A phenylalanine on a short loop between strands is the most distinctive residue of this site on elongation factor 1-beta from Nitrososphaerota. The binder is a 74-residue helical minibinder. All structures and binding effects here are computed, and none has been measured.

Target: MNILVARMKILPNGPGIKASTFEPLIIDILPDGAKIRQITEEPIAFGLFTVFADVEFEDKPGALDVVEEYVNKLEQVSELETIAVSNTSTGVGE

Starting binder: QLSEEEFEEQARELMERLLKEKSAEIAREILRFLEENTEEEDDDDGEEESRREFGIKIAKKFAEKMLKALEKNA

Folding the sequences together gives this model.
């Protein structure tokens, strides 16, 4: 079974919304078998941040589309772009 | 005129008010404020943007999105 990791660039829908804001929201909406591998933020300006979420999920048809759809529906998301997808089998290196 | 710190603080405050009040009037005020303080630069020419220019672009997008949503839900 292959595990994919997608790095998603998330543009928040307002000030004060950062990695700690998105982490519980994304955890709550992810389907079973998907989880956050890492979530970080980069400050932009005016209290705005760019958030980067690395989400791992099973390599199944349409799995990435589902994850993107769920994250994109969050009220706190202005834009979502998957900037990288990598094949990382079985939690190599933890 | 406004210092960089004063500009950032005012922009932040307006955006926080927009988020709390969800008012089309505030959304328009944000757009006017940002445009008045950032004019005269080449838009989207593909050069490396400063963090401030990128933040202004995102703040404008936020305000425009909110304004469209408020008008559609009316």
């Amino acid at each position: 079974m292959n595990i994919l990791v997608a790095r998603m660039k998330i543009l928040p829908n307002g000030p004060g919304i950062k990695a700690s804001t998105f982490e519980p929201l994304i955890i709550d909406i992810l389907p079973d078998g998907a989880k956050i591998r890492q979530i970080t933020e980069e400050p932009i300006a005016f209290g705005l941040f760019t958030v980067f979420a690395d989400v791992e999920f099973e390599d199944k048809p349409g799995a990435l589309d589902v994850v993107e759809e769920y994250v994109n529906k969050l009220e706190q998301v202005s834009e979502l772009e998957t900037i990288a997808v990598s094949n990382t089998s079985t939690g190599v290196g933890e | 005129q406004l210092s960089e710190e004063e500009f950032e603080e005012q922009a932040r405050e307006l955006m926080e008010r927009l988020l709390k009040e969800k008012s089309a009037e505030i959304a328009r005020e944000i757009l006017r404020f940002l445009e008045e303080n950032t004019e005269e630069e080449d838009d989207d020419d593909g050069e490396e943007e400063s963090r401030r220019e990128f933040g202004i672009k995102i703040a404008k997008k936020f305000a425009e999105k909110m304004l469209k949503a408020l008008e559609k839900n009316a």

Each variant is built on the working design, meaning the best so far, and compared with it. Changes always refer to the binder. The starting sequence has no reliably predicted position on the target.

Predicted binding deteriorates after A11R. This replaces a small alanine in helix 1 with a long, charged side chain. Neither version settles on the target, so there are no contacts to explain the drop.

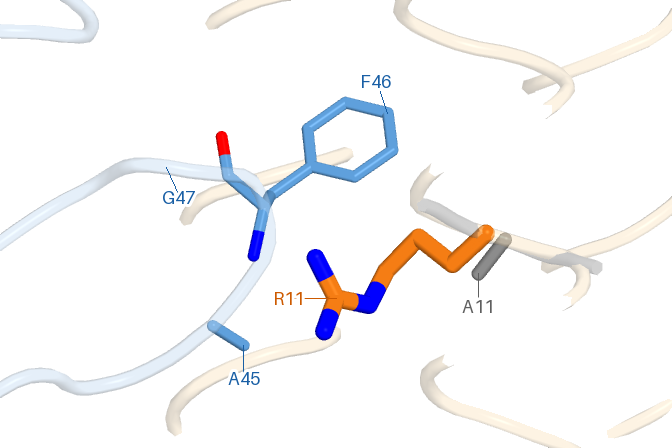
A11R near target Ala45, Phe46 and Gly47, with the designs superimposed, the old side chain gray, the new one orange and target residues blue. Here and below, any dashes link polar atoms that lie close in one sampled model; the text follows the consensus of the predictions, so the two can differ.

The modelled interaction suffers with F7S/E8D/F54L/G55Q. Helix 1 loses an aromatic ring and has an acid shortened, while helix 3 trades a ring for leucine and a glycine for glutamine. The placement stays uncertain, and no single change can be blamed.

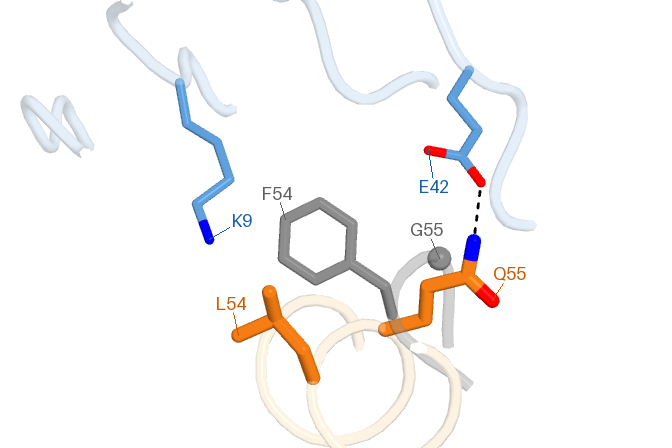
G55Q and F54L in superimposed designs, with target Lys9 and Glu42.

The G46S variant is predicted to bind about as favorably as the working design. Serine adds a small polar group to a binder loop, and the complex remains poorly defined. The binder keeps its glycine.

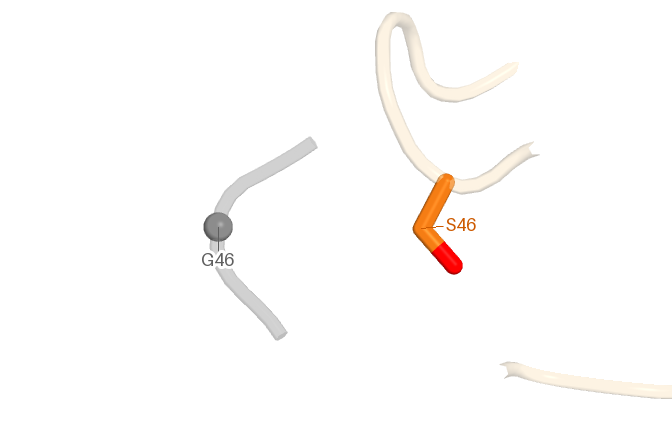
G46S in superimposed designs, with no target residue close enough to draw.

The M15L/R51N/G55L variant shows poorer predicted binding. It puts a branched side chain in helix 1, and removes a positive charge and adds bulk in helix 3. With no dependable binding geometry, the cause is unresolved.

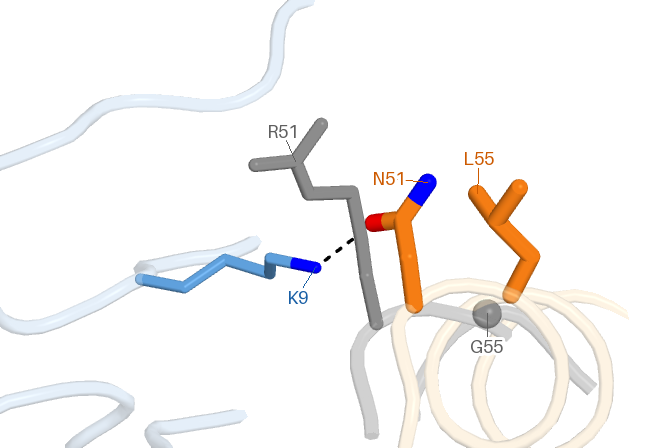
G55L and R51N in superimposed designs, with target Lys9.

Computed binding weakens after I56H. A polar ring replaces a hydrophobic side chain in helix 3, which could hurt packing within the binder or against the target. The model is too uncertain to tell.

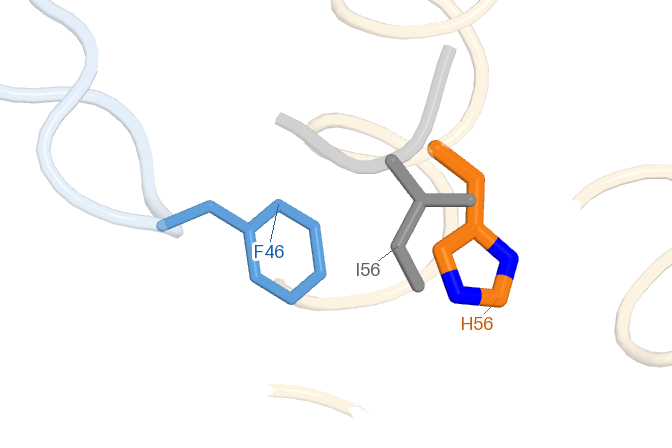
I56H beside target Phe46.

The predicted interaction suffers with M15V/L19F/A59N. Valine and asparagine are less comfortable in helices than the residues they replace, which may contribute, but there is still no trustworthy interface to inspect. The starting sequence remains the working design.

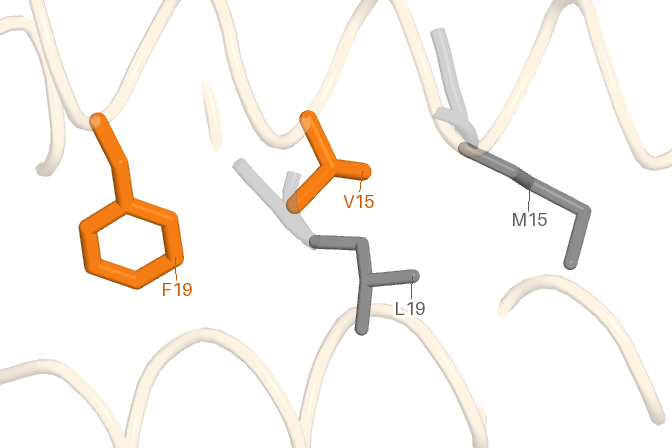
L19F and M15V in superimposed designs, with no target residue near enough to show.

The A11I/R12Q/K57R/F62W variant is predicted to bind more favorably than the working design and takes its place. A defined complex now appears. In helix 1, Ile11 rests against target Phe46, and Gln12 against target Phe46 and Gly47. In helix 3, Trp62 lies along target Asn13, Gly14 and Pro15 and hydrogen bonds to the Asn13 backbone, while Arg57 has no persistent partner.

Isoleucine offers an aromatic ring more nonpolar surface than alanine does, without the charge of the arginine tried earlier. Tryptophan has a ring NH to donate a hydrogen bond, which phenylalanine lacks. Both are plausible contributors, but the four changes share the credit.

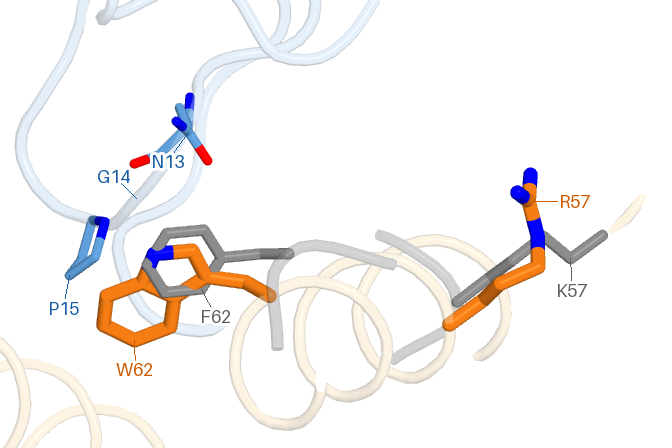
F62W and K57R, with target Asn13, Gly14 and Pro15.

The F54L variant shows much better predicted binding and is carried forward. Leucine sits on the same target strand residues as the phenylalanine did, Leu11 and Ile44, and binder Arg57 now forms a salt bridge with target Glu79. My inference is that the smaller side chain lets helix 3 seat better on this aliphatic patch. The same change was part of an earlier losing variant, but with different companions and in a binder that had no defined placement.

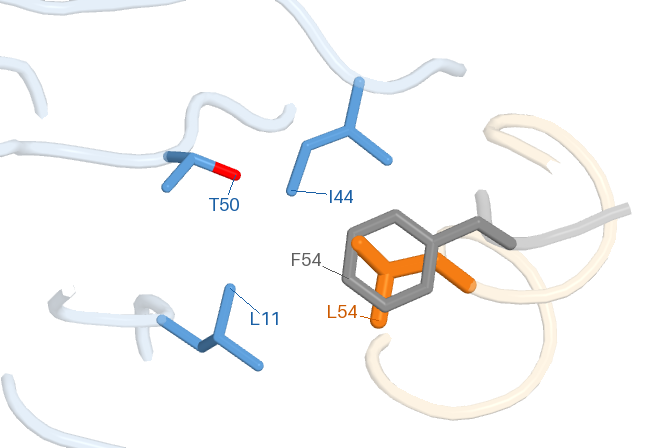
F54L with target Leu11, Ile44 and Thr50.

Modelled binding deteriorates sharply after Q12L/M15I/R51Y/I56V. Binder Met15 reaches both Pro15 and Leu48 on the target, whereas isoleucine reaches only the proline. Tyr51 leans on target Ile44, where arginine only grazed Pro43, Ile44 and Ala45. Binder Leu12 and Val56 still meet target Phe46. Shorter reach at 15 and the loss of a positive charge near target Glu42 are reasonable suspects, though neither is isolated.

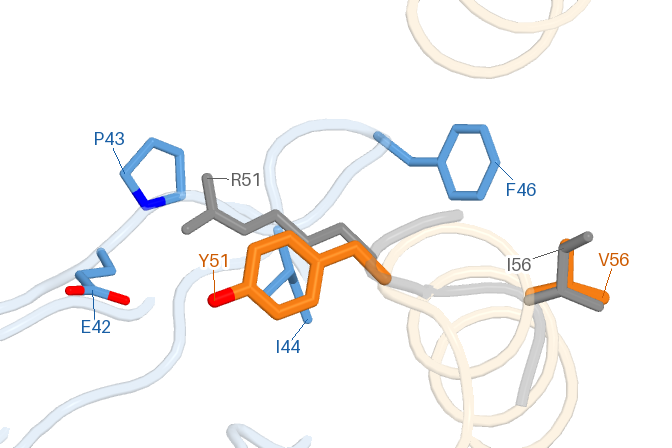
R51Y and I56V, with target Glu42, Pro43, Ile44 and Phe46.

The predicted interaction suffers badly with R51E/R57N/A59M/K65L, and the binder loses its defined placement. In the working design, Arg57 pairs with target Glu79, Ala59 brushes target Leu48, and Lys65 lightly touches target Asn13 and Glu75. Removing three positive charges and adding a negative one probably suits this glutamate-lined site poorly. Methionine may also crowd the space the alanine occupied.

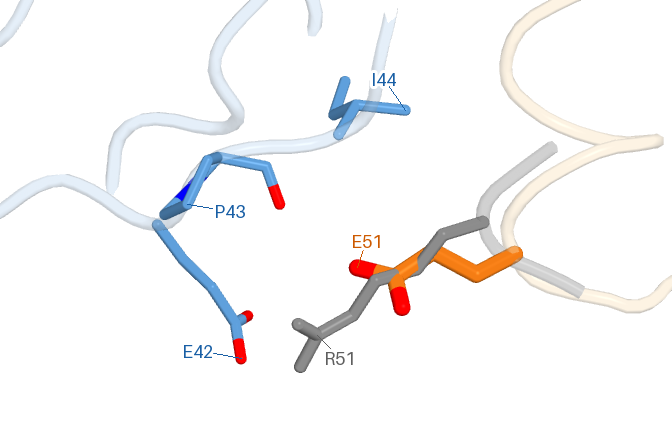
R51E in superimposed designs, with target Glu42, Pro43 and Ile44.

The M15F/R51H/L54G/R57Y variant is predicted to bind far less favorably than the working design. No reliable complex remains, so only the old contacts can guide us. Glycine removes the side chain that covered target Leu11 and Ile44, and tyrosine cannot form a salt bridge with target Glu79. A rigid ring also replaces the flexible methionine against target Pro15 and Leu48, and position 51 again loses its arginine. Any of these could matter.

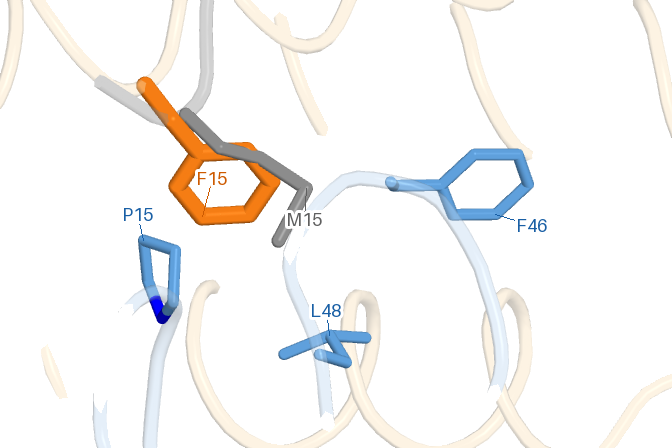
M15F in superimposed designs, with target Pro15, Phe46 and Leu48.

The E40K variant shows essentially unchanged predicted binding and is not kept. Neither side chain at this binder loop position makes lasting contact with the target. Adding positive charge evidently does not help everywhere, even against an acidic partner.

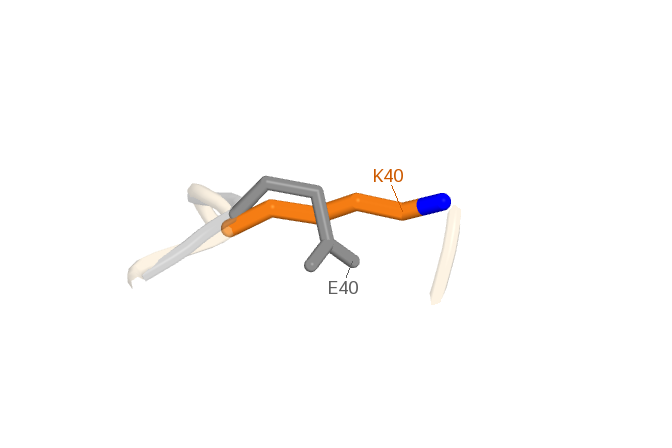
E40K, with no target residue within drawing range.

Computed binding falls steeply after E8K/A59R, and the placement becomes uncertain. Before the changes, binder Glu8 lies against target Phe46 and Ala59 just touches target Leu48. A large, charged arginine may not fit beside that hydrophobic patch, but the charge reversal at position 8 could be responsible as well.

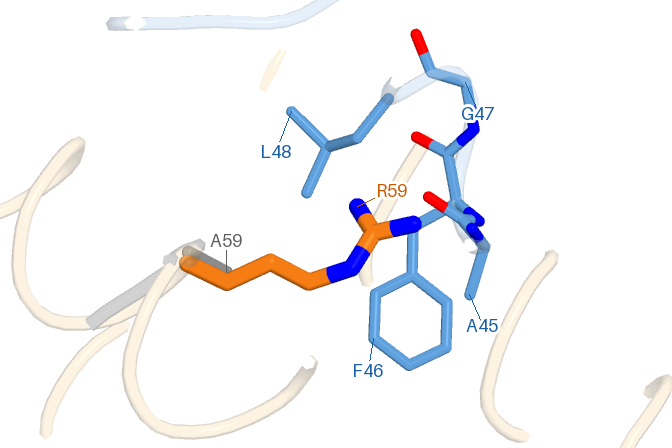
A59R in superimposed designs, with target Ala45, Phe46, Gly47 and Leu48.

The modelled interaction benefits from E16Q/D43N, which becomes the working design. Both changes turn an acid into a neutral amide. Gln16 in helix 1 now grazes target Pro15, where the glutamate had no steady contact, and loop position 43 has no lasting contact either way. So slight a touch explains little, and reduced repulsion from the acidic target may be part of the gain.

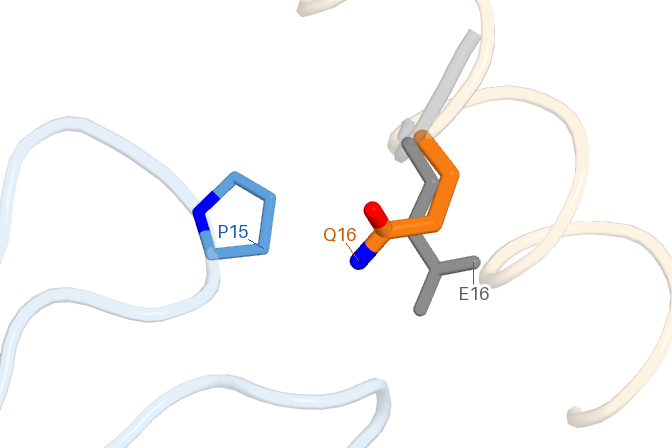
E16Q beside target Pro15.

The E8R/Q12M/M15R/I58K variant is predicted to bind much less favorably than the working design, with no dependable placement. Binder Glu8 and Gln12 had bordered target Phe46, Met15 had spanned target Pro15, Phe46 and Leu48, and Ile58 had covered target Leu11 and Leu48. The likeliest reading is that charges at 15 and 58 are costly to bury against these nonpolar residues, although the other changes may add to the loss.

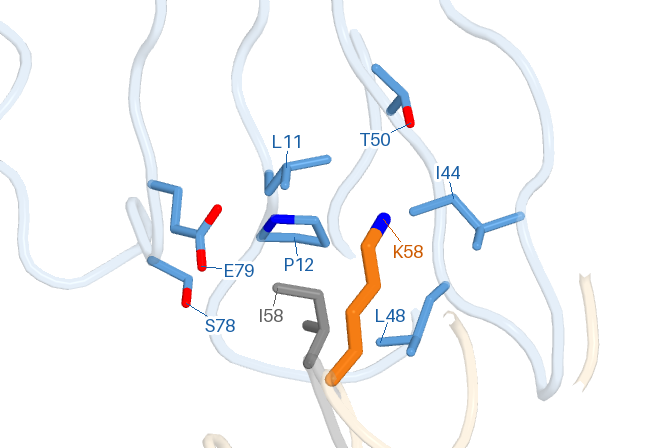
I58K in superimposed designs, with target Leu11, Pro12, Ile44, Leu48, Thr50, Ser78 and Glu79.

The E8D/Q12G/L19A variant shows better predicted binding and is adopted. All three changes shrink side chains on helix 1. Asp8 stays against target Phe46, while Gly12 only skims it. Ala19 sits on target Pro15 more firmly than the larger leucine did, and binder Gln16 now packs there too. Less bulk plausibly lets the helix approach more closely, though no one change can be credited.

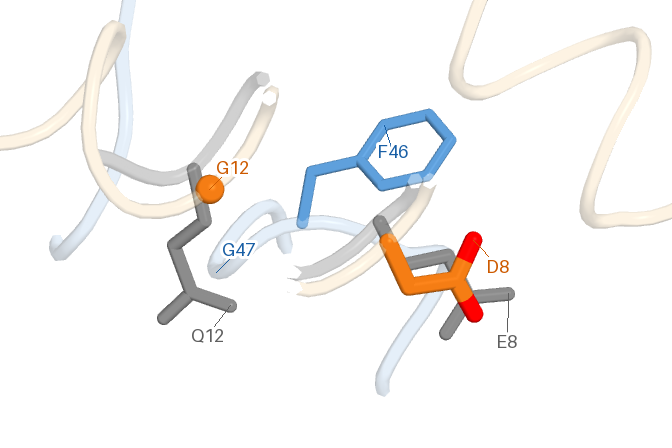
E8D and Q12G, with target Phe46 and Gly47.

Predicted binding remains comparable after I58L. Leucine keeps the contacts with target Leu11 and Leu48 but gives up the one with Pro12. This spot seems to accept either aliphatic shape, and the isoleucine stays.

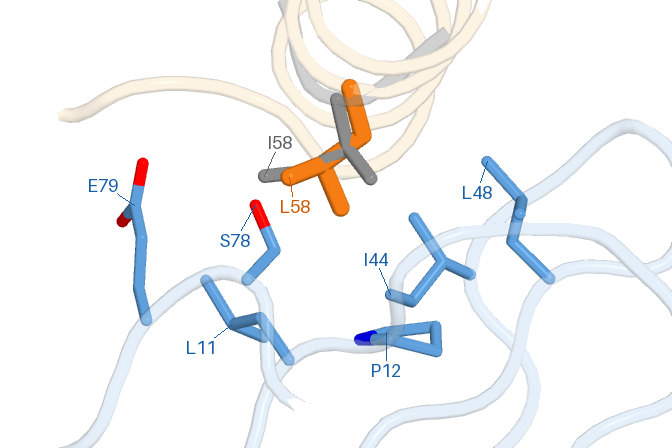
I58L with target Leu11, Pro12, Ile44, Leu48, Ser78 and Glu79.

The best design overall is therefore the one reached with E8D/Q12G/L19A. Relative to the start it carries E8D/A11I/R12G/E16Q/L19A/D43N/F54L/K57R/F62W, has a confidently modelled interface and is predicted to bind far better.

Final binder: QLSEEEFDEQIGELMQRLAKEKSAEIAREILRFLEENTEEEDNDDGEEESRRELGIRIAKKWAEKMLKALEKNA

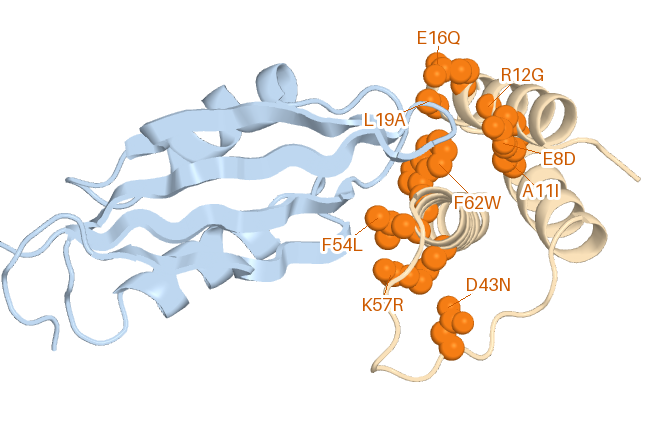
The whole final complex, with the target pale blue, the binder pale orange and side chains that differ from the start as orange spheres.

The predictions favor a binder that surrounds target Phe46 with mostly nonpolar side chains, here Phe7, Ile11, Met15 and Ile56, along with a short Asp8. They also favor aliphatic residues over the target's strands: binder Leu54 on Leu11 and Ile44, and isoleucine or leucine at 58 on Leu11 and Leu48. Leucine in place of phenylalanine at 54 is the one gain traced to a single change.

At the target's Asn13 to Pro15 loop, the favored arrangement is a tryptophan at binder position 62 that both packs and hydrogen bonds to the backbone. Binder Met15, Gln16 and Ala19 gather around the proline, and small residues at 12 and 19 appear to leave room for a close fit. Positive charges are favored where they have partners: in the final model, binder Arg51 pairs with target Glu42, and binder Arg57 and Lys61 with target Glu79.

The predictions argue against charged residues at binder positions 11, 15 and 58, a positive charge at 8, histidine at 56, anything larger than alanine at 59, and giving up Met15, Leu54 or the arginines at 51 and 57. Most of those warnings come from variants with several changes, so treat them as tendencies in the models.